Variants of a minibinder against MT0489

The starting design is a 76-residue minibinder whose strands lie against helices of MT0489, an uncharacterized HTH-type transcriptional regulator from Mycobacterium tuberculosis. All structures and binding effects described here are computed, not measured.

Target sequence: MAERIPAVTVKTDGRKRRWHQHKVERRNELVDGTIEAIRRHGRFLSMDEIAAEIGVSKTVLYRYFVDKNDLTTAVMMRFTQTTLIPNMIAALSADMDGFELTREIIRVYVETVAAQPEPYRFVMANSSASKSKVIADSERIIARMLAVMLRRRMQEAGMDTGGVEPWAYLIVGGVQLATHSWMSDPRMSSDELIDYLTMLSWSALCGIVEAGGSLEKFREQPHPSPIVPAWGQV

Starting design: MEIFPIEVNGNAHLLIATDDGKFIFISLEEFLKNHAEQKGIDPDELIEELEKSGLLNKDGQETLDEGKVLAEKLLD

Modelled complex:
């Protein structure tokens, strides 16, 4: 049982609140300055170069960030919390139907990341691989939201929802990895990427719906190989 | 209403799925501060007390579990 908040109104010293707010605001300023430095000079900046670019001493930068990994985490965390998650919440909350909603969610993700690529570029250059905890955390948050949405919609339709978590992780993880790969070496337009990702995701969802979400029905139904017309089969 | 505690970079967060299909994502600390302000309690003093008790321990699964229960009671 959660404890009740104390009934006694505590009178406070506003100086402590102002000091805490100032420290948080200053930390965020340094992170935003780092993002701008990456935009101008690329992702391979040292802590010294970042400090110089944003106009602070190295001592000031280290007061807020233990090392470059700490700053890298903060850069990605700020983007995740101020931009990516709010945009995904809005997309997931849209009053749209299945296909249009699927496309909108993917479009918002791709366009959000493509419009501000510096956090991802910095993470990929300065953290060991794609194993950044903050990237994994963003996947978990988005996958949870998608799983809740799928479960509720499928429950309303009387379907089996036992797979919503693995399905959500597969879609989110696949879209995220594909988008990051595309950003590293773009070989198509963002619209083409969005359409290809929607094609796969929507086709998968349609297959799930055909089985009523039921693993039992899926195991019992036939799985014929698709027939691909051979050009010039004579 | 469903509440999902999620640890992000060592800090407890809440993902709240409202009954009307909307989502809220907020740190446990910010959630408690907002609640304290609504009740006329000094949010900084509340946070200090919870930190001393270990509830806002950023690494503990116990903090996530207790944070979820507390949030459910406060939003009820």
């Amino acid at each position: 049982m959660a404890e009740r908040i104390p009934a006694v109104t505590v009178k406070t010293d506003g100086r402590k609140r102002r000091w805490h707010q100032h420290k948080v605001e200053r930390r965020n300023e340094l992170v935003d300055g780092t993002i701008e430095a990456i935009r101008r000079h690329g992702r391979f900046l040292s802590m010294d170069e970042i400090a110089a670019e944003i106009g602070v001493s190295k001592t000031v930068l280290y007061r807020y960030f233990v090392d470059k990994n700490d700053l890298t985490t903060a850069v990605m965390m700020r983007f995740t919390q101020t931009t990516l998650i709010p945009n995904m919440i809005a997309a997931l909350s849209a009053d749209m139907d299945g296909f249009e909603l699927t496309r909108e969610i993917i479009r918002v993700y791709v366009e959000t990341v493509a419009a501000q690529p510096e956090p991802y570029r910095f993470v990929m250059a300065n953290s060991s691989a794609s194993k950044s905890k903050v990237i994994a955390d963003s996947e978990r948050i988005i996958a949870r939201m998608l799983a809740v949405m799928l479960r509720r919609r499928m429950q309303e339709a009387g379907m089996d929802t036992g797979g919503v978590e693995p399905w959500a992780y597969l879609i989110v993880g696949g879209v995220q990895l594909a988008t990051h790969s595309w950003m590293s070496d773009p070989r198509m337009s963002s619209d083409e990427l969005i359409d290809y990702l929607t094609m796969l995701s929507w086709s998968a969802l349609c297959g799930i719906v055909e089985a009523g979400g039921s693993l039992e029905k899926f195991r019992e139904q036939p799985h014929p190989s698709p027939i691909v017309p051979a050009w010039g089969q004579v | 209403m469903e509440i999902f505690p999620i640890e992000v970079n060592g800090n407890a967060h809440l993902l709240i799925a409202t009954d009307d299909g909307k989502f809220i994502f907020i740190s446990l600390e910010e959630f408690l501060k907002n609640h304290a302000e609504q009740k006329g309690i000094d949010p900084d003093e509340l946070i200090e007390e919870l930190e001393k008790s270990g509830l806002l321990n950023k690494d503990g699964q116990e903090t996530l579990d207790e944070g979820k229960v507390l949030a459910e009671k406060l939003l009820d």

Along the binder's first strand, E2 forms salt bridges with target R151 and R152, F4 rests on target R144 and V148, I6 on target I141, and V8 on target M77. On the second, H13 hydrogen-bonds to target Q81, L15 meets target R144 and M145, and the backbone of A17 and T18 bonds to target R152. On the third, F23 covers target I89, L92, M145 and V148, and F25 covers target I85 and I141. Outside the sheet, binder D42 and D44 reach target T12 and R17, respectively. Each design is built on and compared with the reference, meaning the best design so far.

(1) Once E2S is in place, the binder is predicted to hold the target more loosely. Binder E2 pairs with target R151 and R152, whereas the short, neutral serine keeps no lasting contact, and the backbone bond from binder A17 to target R152 also disappears. This basic patch appears to favor an acidic partner. The reference is unchanged.

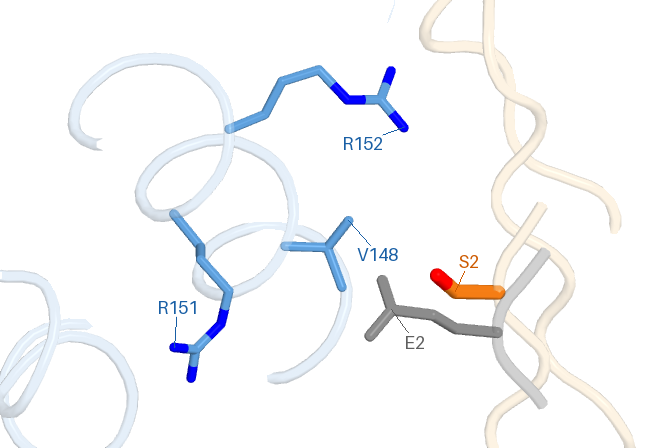
E2S beside target V148, R151 and R152, with the old side chain gray, the new one orange and target residues blue. Each close-up shows one of several predicted models, with close polar atoms joined by dashes; some don't hold up in repeat predictions, and the text doesn't count them.

(2) In predicted binding, I6V with E62Q leaves the binder on par with the reference. Valine lies against target I141 as isoleucine does, suggesting that either branched side chain suffices, while loop position 62 stays clear of the target. The pose shifts, and neither replacement is kept.

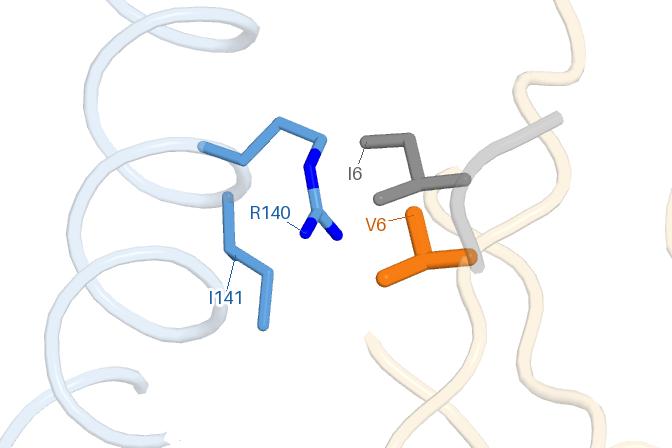
I6V beside target R140 and I141.

(3) The design with E7Q and N57T is expected to bind about as well as the reference. Binder E7 only grazes target D137 and R140; in a shifted pose, Q7 makes a backbone hydrogen bond to the latter. Loop position 57 has no stable contact in either form. The reference stands.

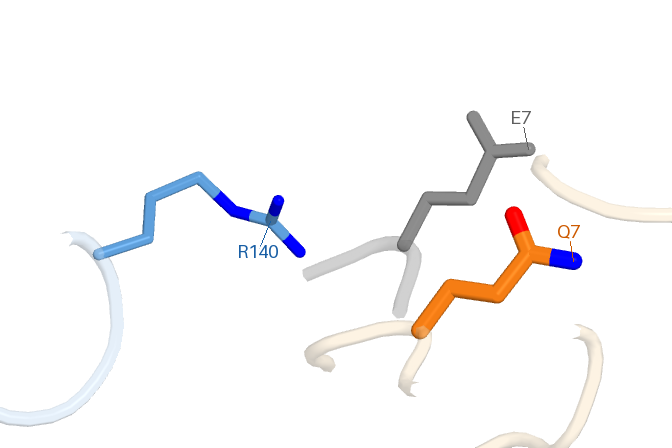
E7Q beside target R140.

(4) With V8F and E62Q, the binder is predicted to grip the target more tightly. Binder V8 reaches only target M77, but F8 spreads across target M77, T80, Q81, D137 and I141, although binder H13 loses its hydrogen bond. Position 62 remains out of contact, so the ring's wider coverage is the likelier cause, though V8F is not tested alone. Both replacements enter the reference.

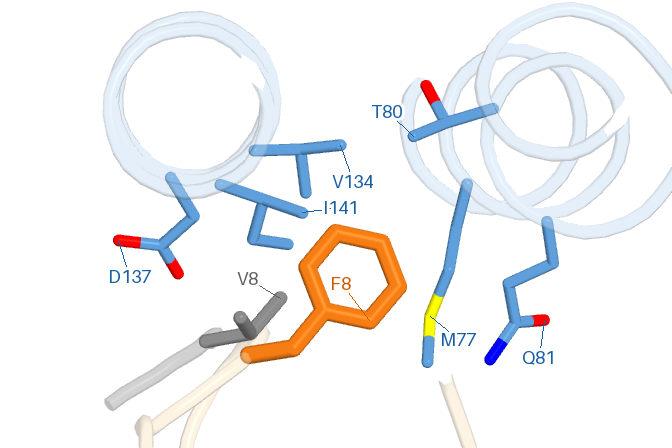
V8F among target M77, T80, Q81, V134, D137 and I141.

(5) In modelled binding, K73H makes the binder superior to the reference. Neither residue at this third-helix position engages the target, so direct contacts do not explain the gain. The pose changes, however: binder E7 and A12 now rest on target I5, and binder A12 bonds backbone to backbone with target P6, in the target's N-terminal loop. K73H is carried forward.

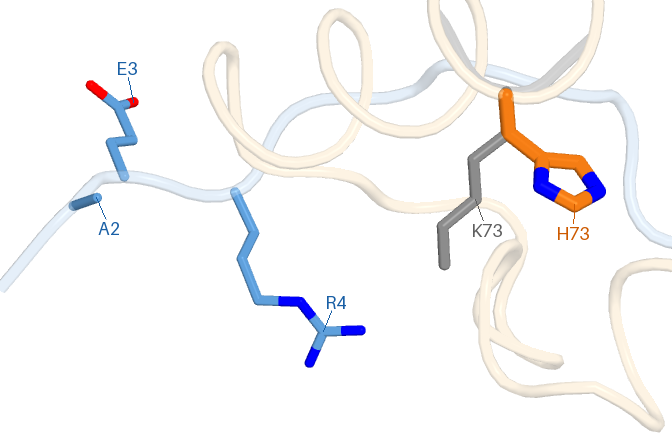
K73H shown with target A2, E3 and R4.

(6) The design with L15Q, F23W, K33T and Q61W is expected to bind far more weakly than the reference. Binder Q15 trades target M145 for I141, W23 loses target L92, and W61 gives up target R4 and I5. Binder T33 loses only a marginal contact. A polar group and a larger ring may disturb the hydrophobic patch, but the pose moves and the effects cannot be separated. None is kept.

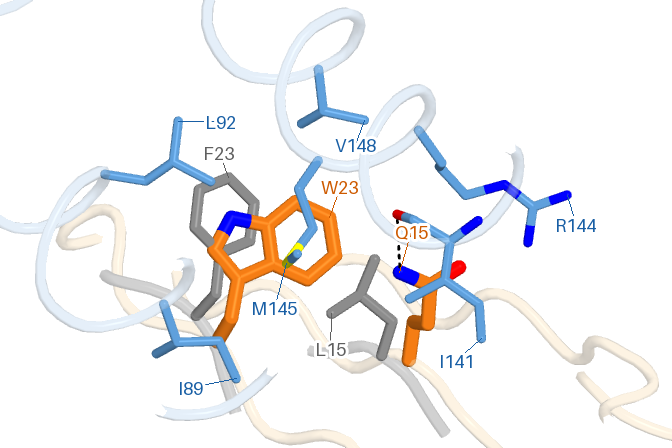
F23W and L15Q among target I89, L92, I141, R144, M145 and V148.

(7) Once G60E is introduced, the binder is predicted to bind far more loosely. Binder G60 forms backbone hydrogen bonds with target A7 and V8. In the altered pose, E60 instead pairs with target R144, and binder E7 and A12 release target I5 and P6. Glycine probably allows a close approach or loop shape that glutamate cannot, and it is retained.

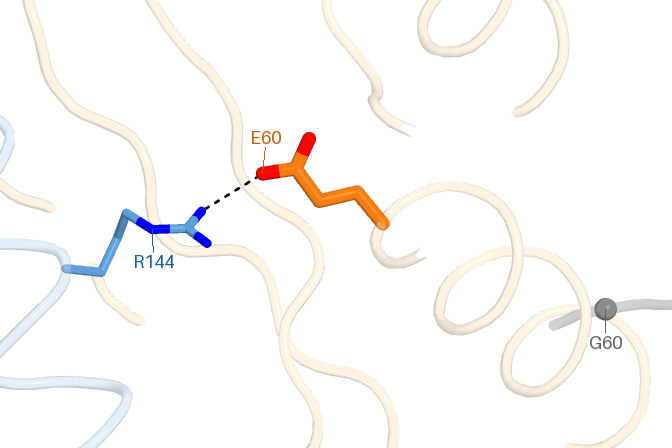
G60E beside target R144, with the old binder laid onto the new pose.

(8) In computed binding, G67I puts the binder level with the reference. Isoleucine reaches from the third helix to target I5, where glycine has no steady contact. Binder A12 meanwhile loses that same partner and binder D44 its salt bridge to target K11, so gains and losses may cancel. G67I is not kept.

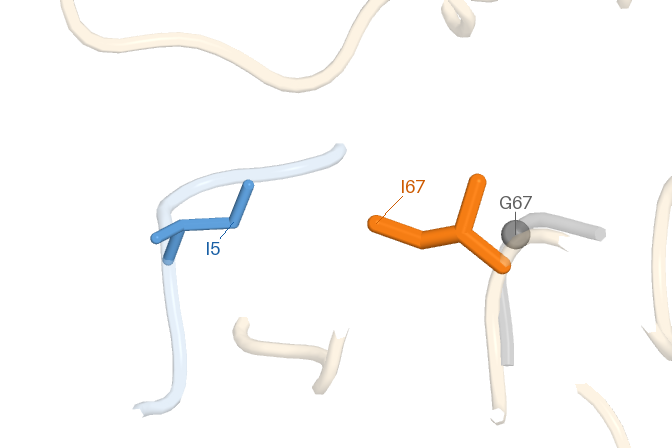
G67I beside target I5.

(9) The design with E2D, N9D, N57T and Q62E is expected to bind much more weakly than the reference. The shorter binder D2 keeps target R152 but loses R151, while positions 9 and 57 change little in their contacts. Binder Q62, which by now bonds to the backbone of target I5 and rests on target A7, disengages as glutamate in a shifted pose. Either loss could contribute. The reference stands.

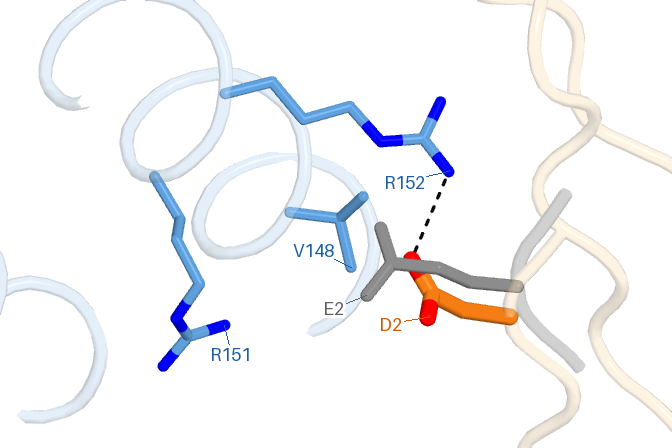
E2D beside target V148, R151 and R152.

(10) In predicted binding, L28W makes the binder inferior to the reference. Binder L28, in the first helix, just brushes target A7; tryptophan finds no stable contact. The pose moves, and binder E7 and A12 leave target I5, suggesting that the bulky ring fits poorly beside the target's N-terminal loop. Leucine stays.

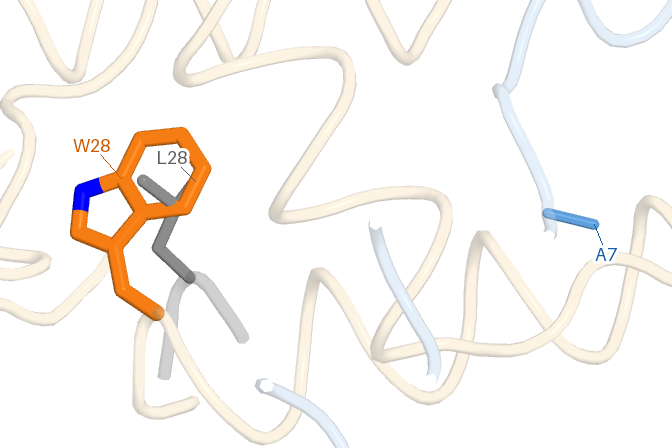
L28W shown with target A7.

(11) With K33Q in place, the binder is predicted to bind as before. Lysine and glutamine at this first-helix position both merely skim target Q21, so the charge seems to matter little. The reference is unchanged.

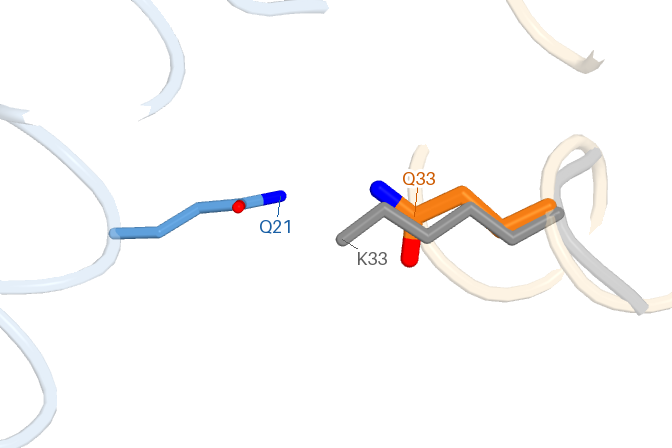
K33Q beside target Q21.

(12) The design with F4I and N11E is expected to bind on par with the reference. Binder I4 largely withdraws from target R144 and V148, and position 11 stays at the fringe of target I5 and P6. Binder E2 and D44 lose salt bridges, perhaps offset as binder I6 gains target R144 and binder F8 gains target D137. Neither replacement is kept.

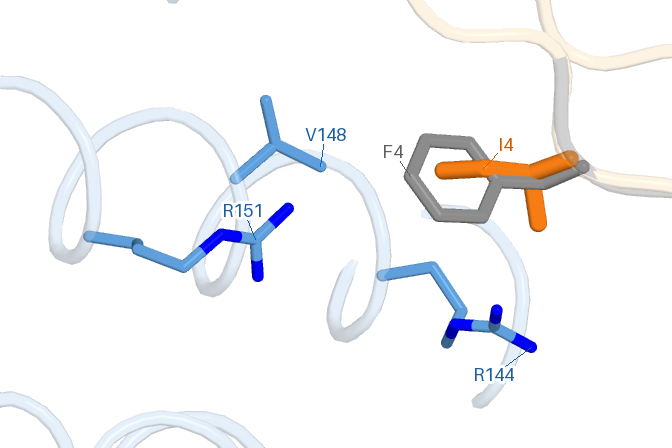
F4I beside target R144, V148 and R151.

(13) Once G21Y and F23Y are introduced, the binder is predicted to bind more loosely. Binder Y21 turns faint contacts with target S93 and R152 into firmer ones and bonds to target E156. Binder Y23 keeps the phenylalanine's partners and bonds to the backbone of target M145 and M149. These added contacts do not explain the decline, though burying a hydroxyl in a hydrophobic patch may be costly. Both replacements are dropped.

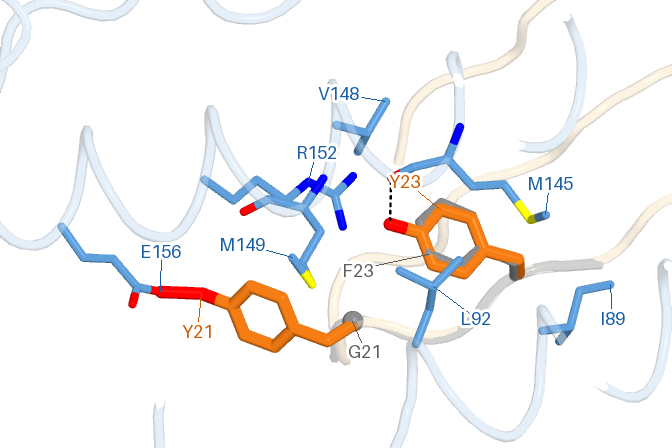
F23Y and G21Y among target I89, L92, M145, V148, M149, R152 and E156.

(14) In modelled binding, D19Q, L32Y, I47Y and L56W together make the binder far inferior to the reference. Binder L56 rests on target V8, which binder L32 and I47 also graze. None of the aromatic replacements holds that valine, although Y47 settles on target R17; position 19 stays marginal. The pose shifts, plausibly because the rings crowd the site that receives the target's loop. None is kept.

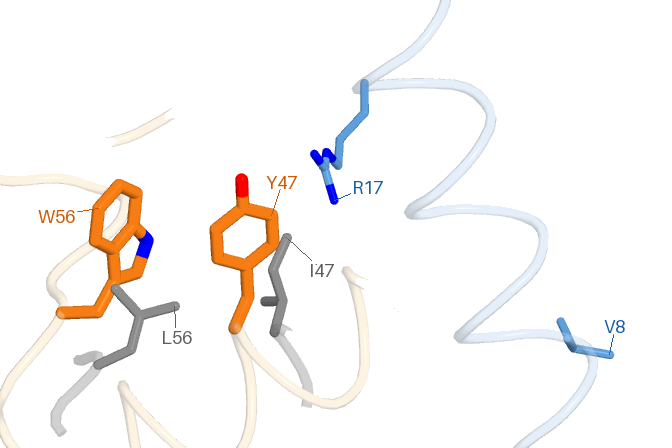
I47Y and L56W shown with target V8 and R17.

(15) The design with F23L and E29S is expected to bind more weakly than the reference. Binder L23 stays in the hydrophobic patch but exchanges target V148 for M149. Binder S29 gives up the glutamate's hydrogen bonds to target T9 and salt bridge to target R17, and binder E2 also loses its salt bridges. This design alone cannot apportion the effect, and the reference stands.

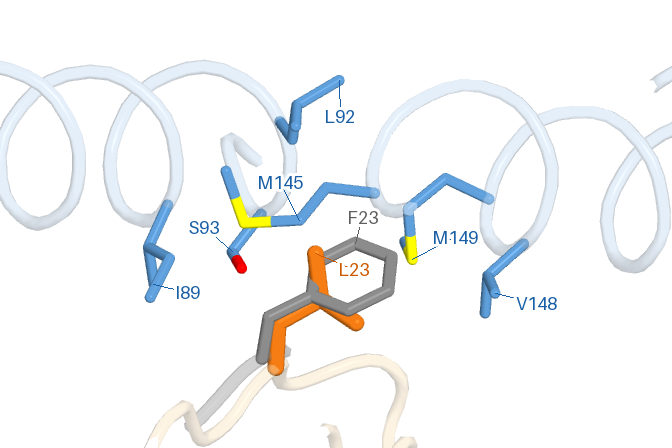
F23L among target I89, L92, S93, M145, V148 and M149.

(16) With F4I, I6V, L15I and P43L, the binder is predicted to bind slightly more tightly. Binder I15 keeps target M145 and trades target R144 for I141, arguably a better hydrophobic match. Binder V6 stays on target I141, I4 eases off target R144 and V148, and position 43 remains out of contact. No single replacement can be credited, and all are carried forward.

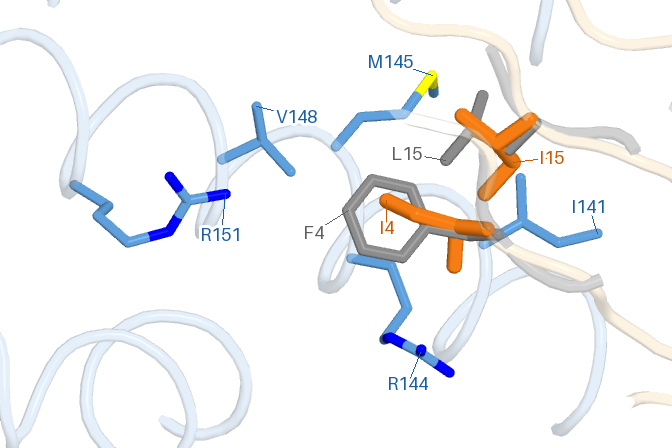
L15I and F4I among target I141, R144, M145, V148 and R151.

(17) In computed binding, V6I with E29S leaves the binder on par with the reference. Binder I6 touches target R140 as well as I141, while S29 exchanges contacts with target V8, T9 and R17 for a backbone bond to target A7. E29S is thus tolerated in this setting, which hints that F23L is the costlier replacement in design 15. Neither V6I nor E29S is kept.

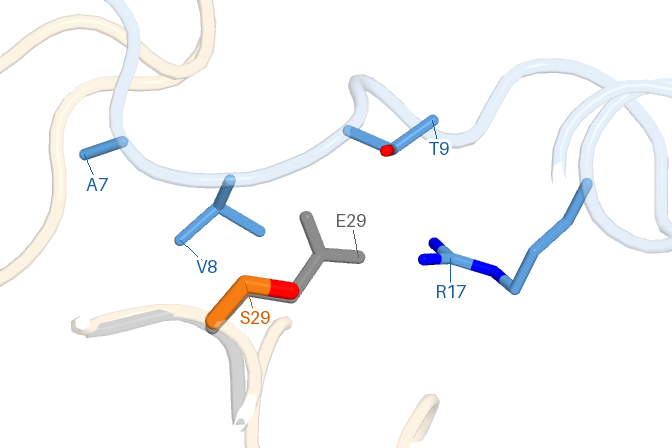
E29S shown with target A7, V8, T9 and R17.

The best overall is design 16, which carries F4I, I6V, V8F, L15I, P43L, E62Q and K73H. It is predicted to bind far better than the starting design, and its interface is modelled with confidence.

Final design: MEIIPVEFNGNAHLIIATDDGKFIFISLEEFLKNHAEQKGIDLDELIEELEKSGLLNKDGQQTLDEGKVLAEHLLD

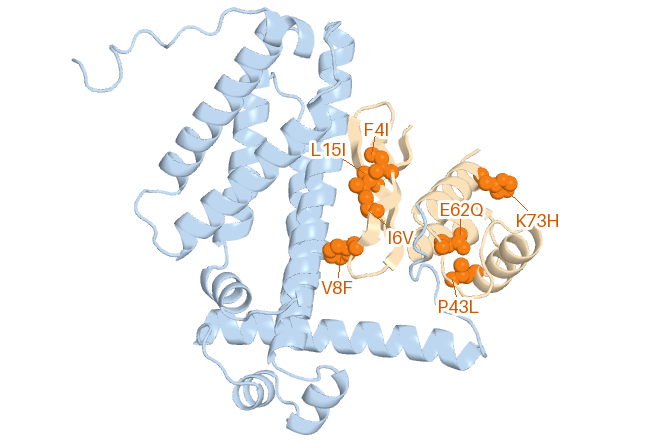
The final complex, with the target pale blue, the binder pale orange and side chains that differ from the start as orange spheres.

The predictions favor a hydrophobic sheet against the target's helices, edged by glutamate at binder position 2 near target R151 and R152. They favor phenylalanine at binder position 8, over target M77, T80 and Q81, and at 23, among target I89, L92, M145 and V148. Every design that replaces binder F23 fares worse, though each carries other replacements too. Binder F25, never varied, and branched aliphatic residues at 6 and 15 surround target I141, while binder position 4 accepts phenylalanine or isoleucine.

They also favor holding the target's N-terminal loop through the backbone of binder A12, G60 and Q62, with aliphatic binder L28, I47 and L56 beside it and acidic binder E29 and D44 near target R17. Every large predicted loss comes with a shifted pose and lost contacts to this loop. The predictions therefore argue against glutamate in place of binder G60, large aromatic rings at the aliphatic positions lining the loop, and removing the charge at binder position 2.